# Fitting a nanobody to a YD repeat-containing protein

How does a binder cover a greasy patch while satisfying the charges around it? This site on a YD repeat-containing protein from Prevotellaceae poses that problem. Its strands and loops mix hydrophobic side chains, which favor burial, with charged and polar groups, which give up their water reluctantly unless offered another partner.

Target sequence: MVIAMCLSTVSSYAANNQSEAQKVEYRYEYDEQGRLAFKEMLSWDEATQQWQKSSRLTYKYFKNGYNEEVSQWNADKQTYDIPSQVTLYRSQAPNLTTVKTYKMNEAHDNMYLTSRTVVMEPLDAYLLALK

Starting nanobody: DVQLVESGGGLVQPGGSLRLSCAASGFTSSNVLLSWFRQAPGKEREFIGAIRWNGDSEYYAVSEKGRFTISRDNSKNTLYLQMNSLRPEDTAVYYCAALEGTIVTRAPEFYHYWGQGTLVTVSS

Modelled complex:
């Protein structure tokens, strides 16, 4: 099974890029089983000298995979908006994972498919990794 | 656990009406999207419409607007689908499905709770 607890989509805002965009910080929360539940990105607001919430990844786990939800902070409402993007990771076979990305439409009444990828490992390599 | 049980399917003549029910229980959150899907033989599951369990928002597939109405009765924990002007093309297994959280989607892959389905046959 490809373990795609992929944190890379938000980690492209690496904390080391402070000189260009702004200082960023990540905060992590885990569920009762020790799995990542939230990854929150905060950005430094120079005007107020405070960390401001920016975006959050939310992870929801199922028997055959997980979802990664992307939400943006709404400062006016002081809450996260509904997810703007969700990626579905699904194990179809021991060495086969489908990865589908959906985006919320402007009307906020549907998520539509924008990307589909199939990740397949050679079966013998997969079996060796399990052991 | 979440349980969804559909009922009310059966044989109906073209032009007739039928009301489907879905008994829903076991949710841990008040923020639930409840949806009706259908699946005709050899076809993929098709979104019909959805309603927020604890809100006023309703969503319909464009092709079904005007003939089908989704409603709920929270005192009975029941979701309904009223189908009017039925056609042979409406013959399918009808499913109730649930999605906890704030997402609104027509994609079946998001829904993790499904009923067993109730068959509707529209035939003369």
């Amino acid at each position: 099974m490809v373990i795609a607890m992929c944190l890379s989509t938000v980690s492209s805002y690496a904390a080391n890029n402070q000189s260009e965009a702004q200082k960023v910080e990540y905060r992590y929360e885990y569920d009762e089983q020790g799995r990542l539940a939230f990854k929150e990105m905060l950005s430094w607001d120079e005007a107020t000298q405070q960390w401001q919430k920016s975006s959050r990844l939310t992870y929801k786990y199922f028997k055959n995979g997980y979802n990664e939800e992307v939400s943006q902070w709404n400062a006016d409402k002081q809450t996260y908006d509904i997810p703007s993007q969700v990626t579905l990771y699904r194990s179809q076979a021991p060495n086969l994972t489908t990865v589908k990305t959906y985006k919320m439409n402007e009307a906020h009444d549907n998520m539509y498919l924008t990307s589909r990828t199939v990740v397949m490992e050679p079966l013998d390599a997969y079996l060796l990794a399990l052991k | 656990d979440v349980q969804l049980v559909e009922s009310g399917g059966g044989l109906v003549q073209p032009g007739g009406s039928l009301r489907l029910s879905c008994a829903a229980s076991g949710f841990t959150s008040s923020n639930v999207l409840l949806s009706w899907f259908r699946q005709a033989p050899g076809k993929e599951r098709e979104f019909i419409g959805a309603i927020r369990w604890n809100g006023d928002s309703e969503y319909y597939a464009v092709s079904e607007k005007g003939r089908f109405t989704i409603s709920r009765d929270n005192s009975k924990n029941t979701l309904y689908l009223q189908m009017n002007s039925l056609r042979p093309e409406d013959t399918a297994v009808y499913y109730c499905a649930a999605l906890e959280g704030t997402i609104v989607t027509r994609a079946p892959e998001f829904y993790h709770y499904w009923g067993q389905g109730t068959l509707v046959t529209v035939s003369s």

All structures and changes in binding described here are computed by a model, not measured. Residues are numbered sequentially along each chain, without an antibody numbering scheme.

The nanobody meets the site mainly through its CDR3 loop. Each variant edits the baseline, the best design so far, and is compared with it. Target residues are labelled as such; all others belong to the binder.

## 1. T105G

Predicted binding is essentially unchanged by T105G, so the starting design remains the baseline. Threonine rests against target M111, whereas glycine only grazes target N110. Elsewhere, I103 loses target E69, and hydrogen bonds appear to target D109 and R90. The threonine side chain seems dispensable, or its loss is offset.

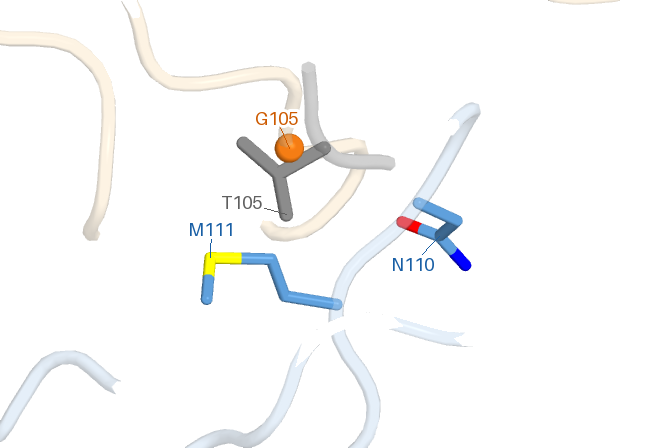
T105G beside target N110 and M111, with the old side chain in gray, the new in orange and target residues in blue. The close-ups each come from a single predicted structure, whose polar contacts are dashed; only those that persist from model to model count as bonds in the text.

## 2. T105Y

T105Y ranks far worse and is dropped. Tyrosine still touches target M111, but I103 loses target E69 and M111, and Y59 loses target D109. Since both threonine and glycine fit here, the bulky ring probably displaces its neighbors.

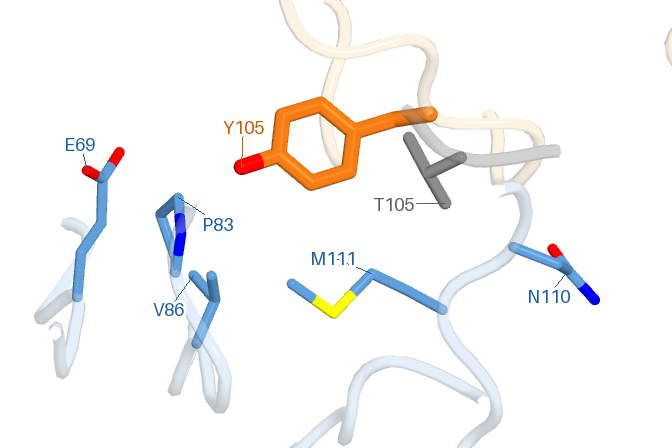
T105Y with target E69, P83, V86, N110 and M111.

## 3. I103N, V104T and H112V

Together, I103N, V104T and H112V are predicted to be harmful, and none is kept. T104 and V112 preserve their predecessors' contacts. N103 trades packing against target E69, P83 and M111 for a hydrogen bond to that glutamate. Lost hydrophobic cover is a plausible cause, though this variant cannot separate the edits.

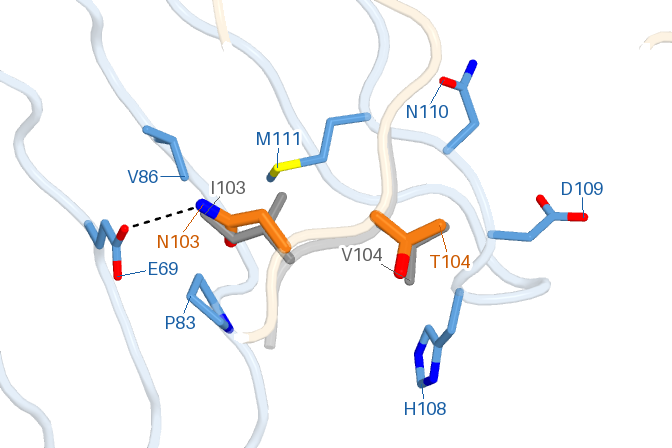
V104T and I103N near target E69, P83, D109 and M111.

## 4. T102Y, F110W and H112F

With T102Y, F110W and H112F, predicted binding is reduced, so the baseline stands. The larger aromatics find no new partners. Meanwhile, E109 gains packing against target Y102, and I103 loses target E69. Extra bulk may disturb the fit, but the contacts single out no culprit.

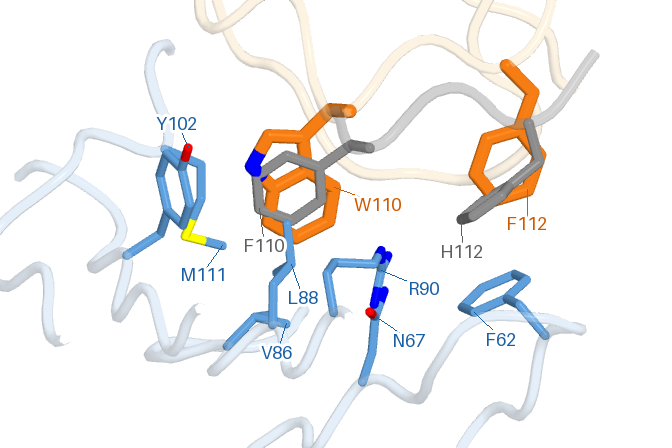
F110W and H112F with target F62, V86, L88, Y102 and M111.

## 5. Y59R

Y59R is predicted to be harmless, but brings no gain and is not adopted. This CDR2 tyrosine lies against target D109. Arginine could in principle pair with that acid, yet it makes no lasting contact with the target. The original contact apparently contributes little.

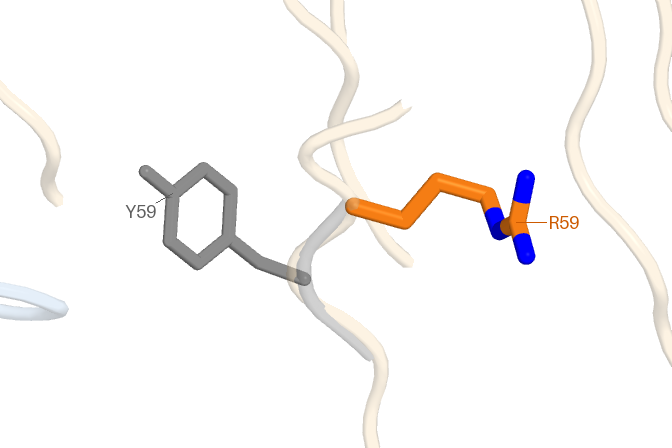
Y59R, with the old binder overlaid on the new pose and no target residue near enough to draw.

## 6. F110T

Predicted binding is sharply reduced by F110T, which is discarded. Phenylalanine nestles among target V86, L88, Y102 and M111; with threonine, the model cannot place the binder reliably. A small polar side chain is poorly suited to covering this hydrophobic cluster, suggesting that F110 anchors the interface.

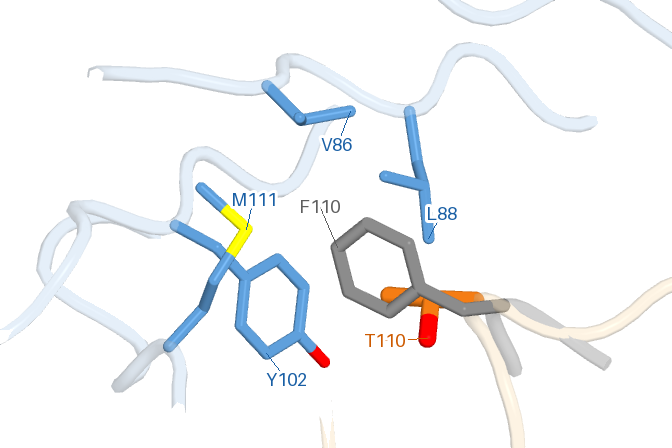
F110T among target V86, L88, Y102 and M111.

## 7. I103T

I103T ranks about level with the baseline, which stays in place. Isoleucine reaches target E69, P83 and M111, while threonine retains only the methionine. That contact, which asparagine lacks in variant 3, may be the one that matters most here, although the other edits in that variant blur the comparison.

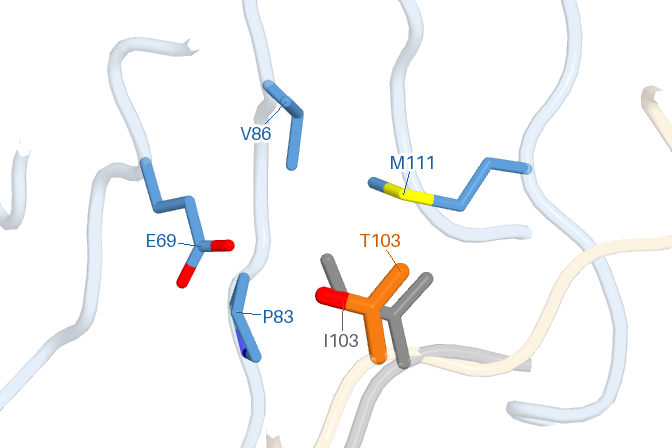
I103T with target E69, P83, V86 and M111.

## 8. A107H

A107H is predicted to be helpful and enters the baseline. Histidine keeps alanine's contact with target Y102 and adds a hydrogen bond to the backbone of target M111. Its ring offers both a flat packing surface and polar nitrogens, which likely suits a spot where an aromatic side chain adjoins accessible backbone.

Hydrogen bonds involving backbone atoms also appear from E100 to target K60, E109 to target R90, and H112 to target Y61. Some of the benefit may therefore come from the whole loop settling differently.

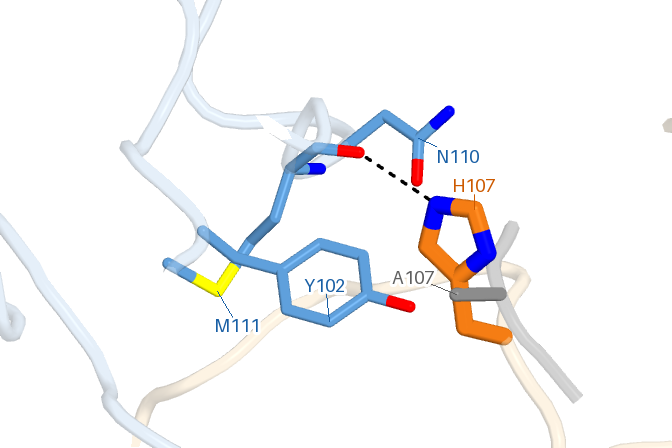
A107H beside target Y102, N110 and M111.

## 9. V104M, H107V and E109R

The combination of V104M, H107V and E109R ranks far worse and is rejected. No dependable binding arrangement emerges. In the baseline, V104 touches target D109, H107 bonds to the target backbone, and E109 forms a salt bridge with target K100. Valine cannot supply histidine's hydrogen bond, and arginine would put positive charge near the lysine. Either could hurt, as could the longer methionine.

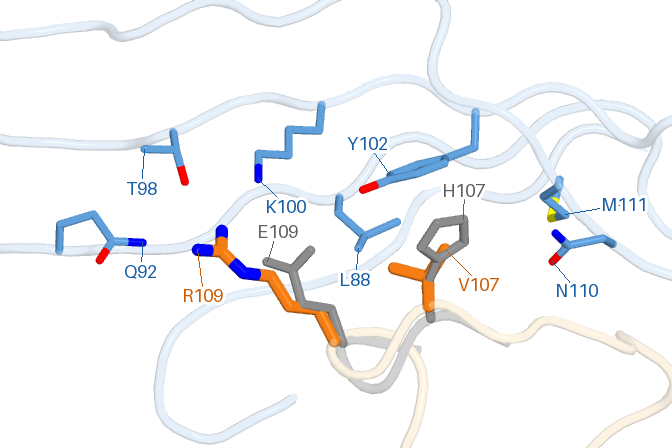
E109R and H107V with target L88, K100, Y102 and M111.

## 10. R106H

Predicted binding is improved by R106H, which joins A107H in the baseline. Like arginine, histidine lies against target N110 and makes a backbone hydrogen bond with it, but it also bonds to that residue through its side chain. The shorter side chain seems to put a polar atom at a better distance for the asparagine.

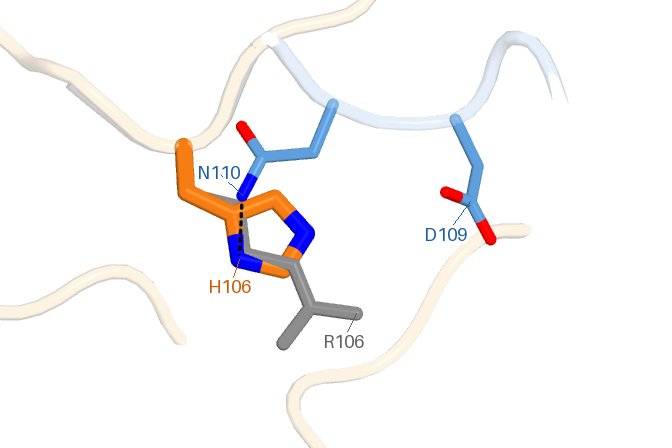
R106H beside target D109 and N110.

## 11. E100D

E100D leaves predicted binding about unchanged, and the baseline keeps glutamate. Both acids make the same backbone hydrogen bond with target K60. An interaction through the backbone plausibly cares little about a slightly shorter side chain.

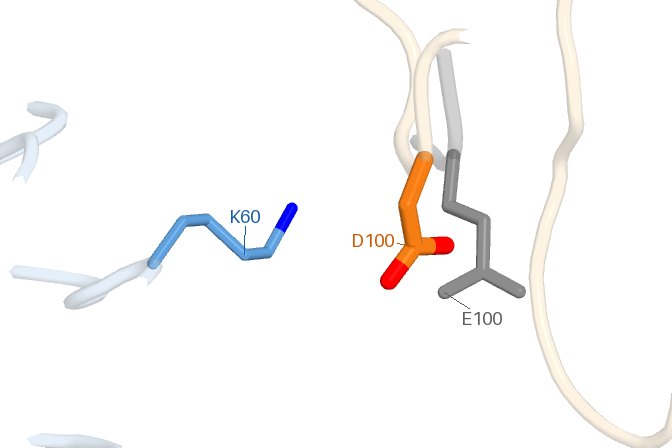
E100D next to target K60.

## 12. I103Y

I103Y is predicted to be harmless, with no advantage to displace the baseline. Tyrosine keeps target E69, P83 and M111 and extends to target V86 and M104. H106 gains a hydrogen bond to the backbone of target D109, while T102 loses target I82. These changes may cancel: a broader footprint does not guarantee a better ranking.

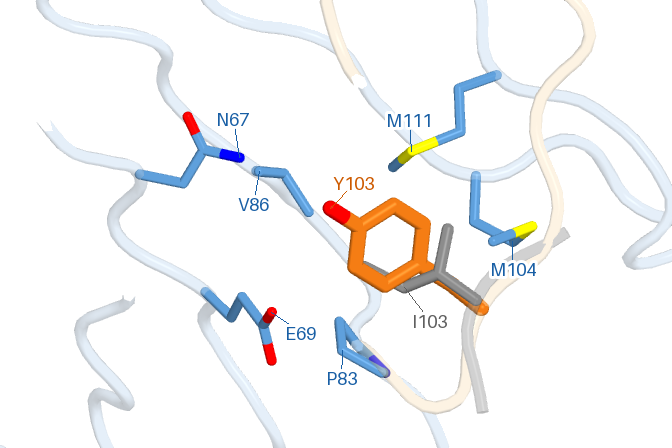
I103Y among target E69, P83, V86, M104 and M111.

## 13. I103Y, H106G and H107P

Combining I103Y, H106G and H107P is predicted to be very harmful, so the baseline holds. The binder's placement becomes too uncertain to read contacts from. Because I103Y is tolerated alone, suspicion falls on replacing the histidines, whose side chains bond to target N110 and M111. Glycine also loosens a backbone and proline restricts it, so the loop may change shape.

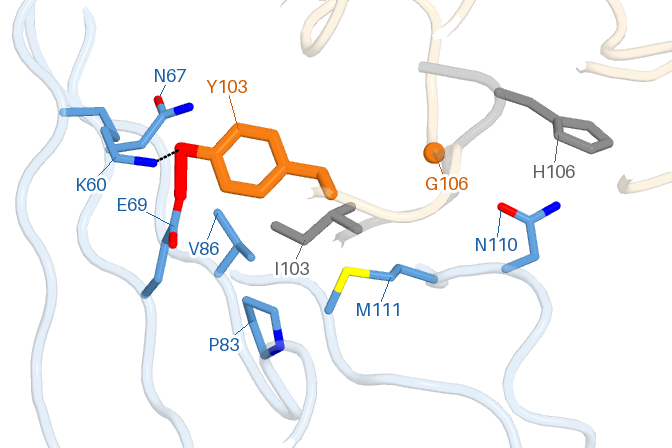
I103Y and H106G with target E69, P83, V86, N110 and M111.

## 14. H112I

H112I ranks about the same and is set aside. Isoleucine leans on target F62 as histidine does, suggesting that this contact needs no ring. Elsewhere, I103 picks up target V86, and E109 loses its backbone hydrogen bond with target R90.

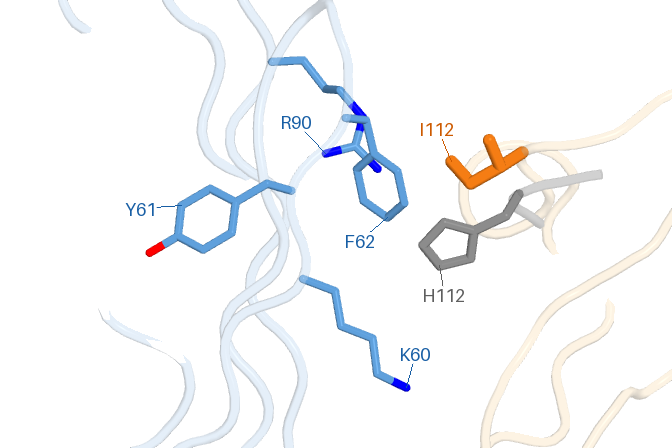
H112I with target K60, Y61, F62 and R90.

## 15. T102Q

With T102Q, predicted binding is effectively unchanged, and threonine stays. Both residues touch target I82. Glutamine's longer polar arm finds no hydrogen-bonding partner on the target, which may explain why it adds nothing.

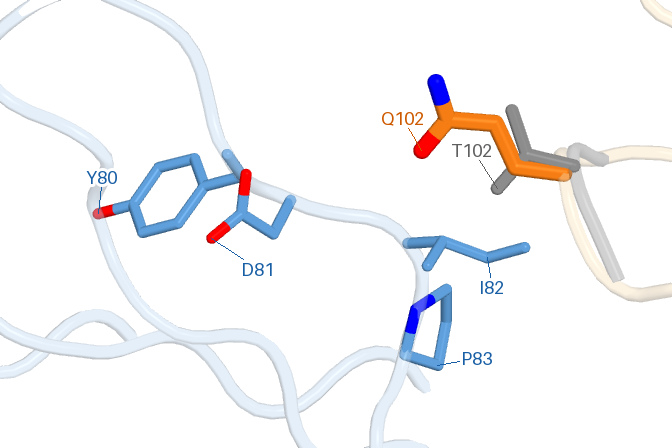
T102Q near target Y80, D81, I82 and P83.

## 16. E100D, I103Y and H112I

Made together, E100D, I103Y and H112I rank better, and all are carried forward. D100 keeps its backbone hydrogen bond with target K60 and now adds packing and a salt bridge to that lysine. Y103 repeats its broad footprint, and I112 holds target F62. H106 bonds to the backbone of target D109, while Y59 and T102 lose their target contacts.

Each edit is neutral alone against this same baseline, so the gain belongs to the combination. The salt bridge is absent with E100D alone, hinting that the other edits position the loop for it. Small benefits might also simply add up.

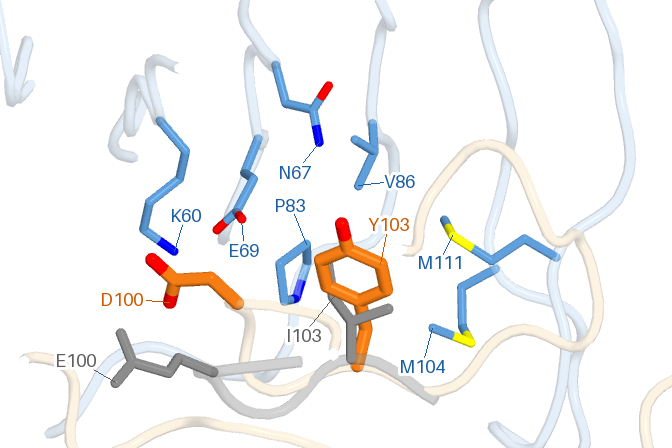
I103Y and E100D with target K60, E69, P83, V86, M104 and M111.

## What this target wants from a binder

Variant 16 is the best design overall, carrying E100D, I103Y, R106H, A107H and H112I. It ranks far better than the start, and its interface is predicted with confidence.

Final sequence: DVQLVESGGGLVQPGGSLRLSCAASGFTSSNVLLSWFRQAPGKEREFIGAIRWNGDSEYYAVSEKGRFTISRDNSKNTLYLQMNSLRPEDTAVYYCAALDGTYVTHHPEFYIYWGQGTLVTVSS

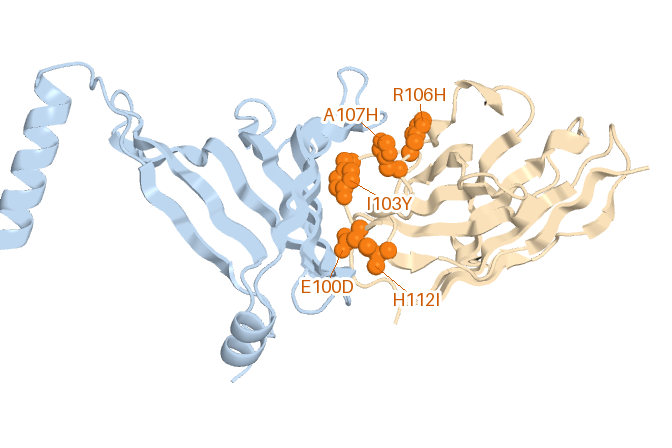
The final complex, with the target in pale blue, the binder in pale orange and side chains that differ from the start as orange spheres.

The predictions favor a CDR3 with a hydrophobic center and well-placed polar partners around it. F110 appears to be the anchor, covering target V86, L88, Y102 and M111. Histidines at 106 and 107 each earn their place individually, combining packing with hydrogen bonds along target D109 to M111.

Acids at 100 and 109 pair with target K60 and K100, respectively. Aspartate at 100 is favored in combination with a broad tyrosine at 103 and a hydrophobic isoleucine at 112, so neutral edits can be worth trying together. Binder positions 59 and 102 seem to matter less.

The clearest things to avoid are a small polar residue at 110 and a bulky ring at 105. With less certainty, because the edits come in groups, the predictions also disfavor reversing the charge at 109, replacing the histidines at 106 and 107 with side chains that cannot hydrogen-bond, placing asparagine at 103, and introducing several larger aromatics at once.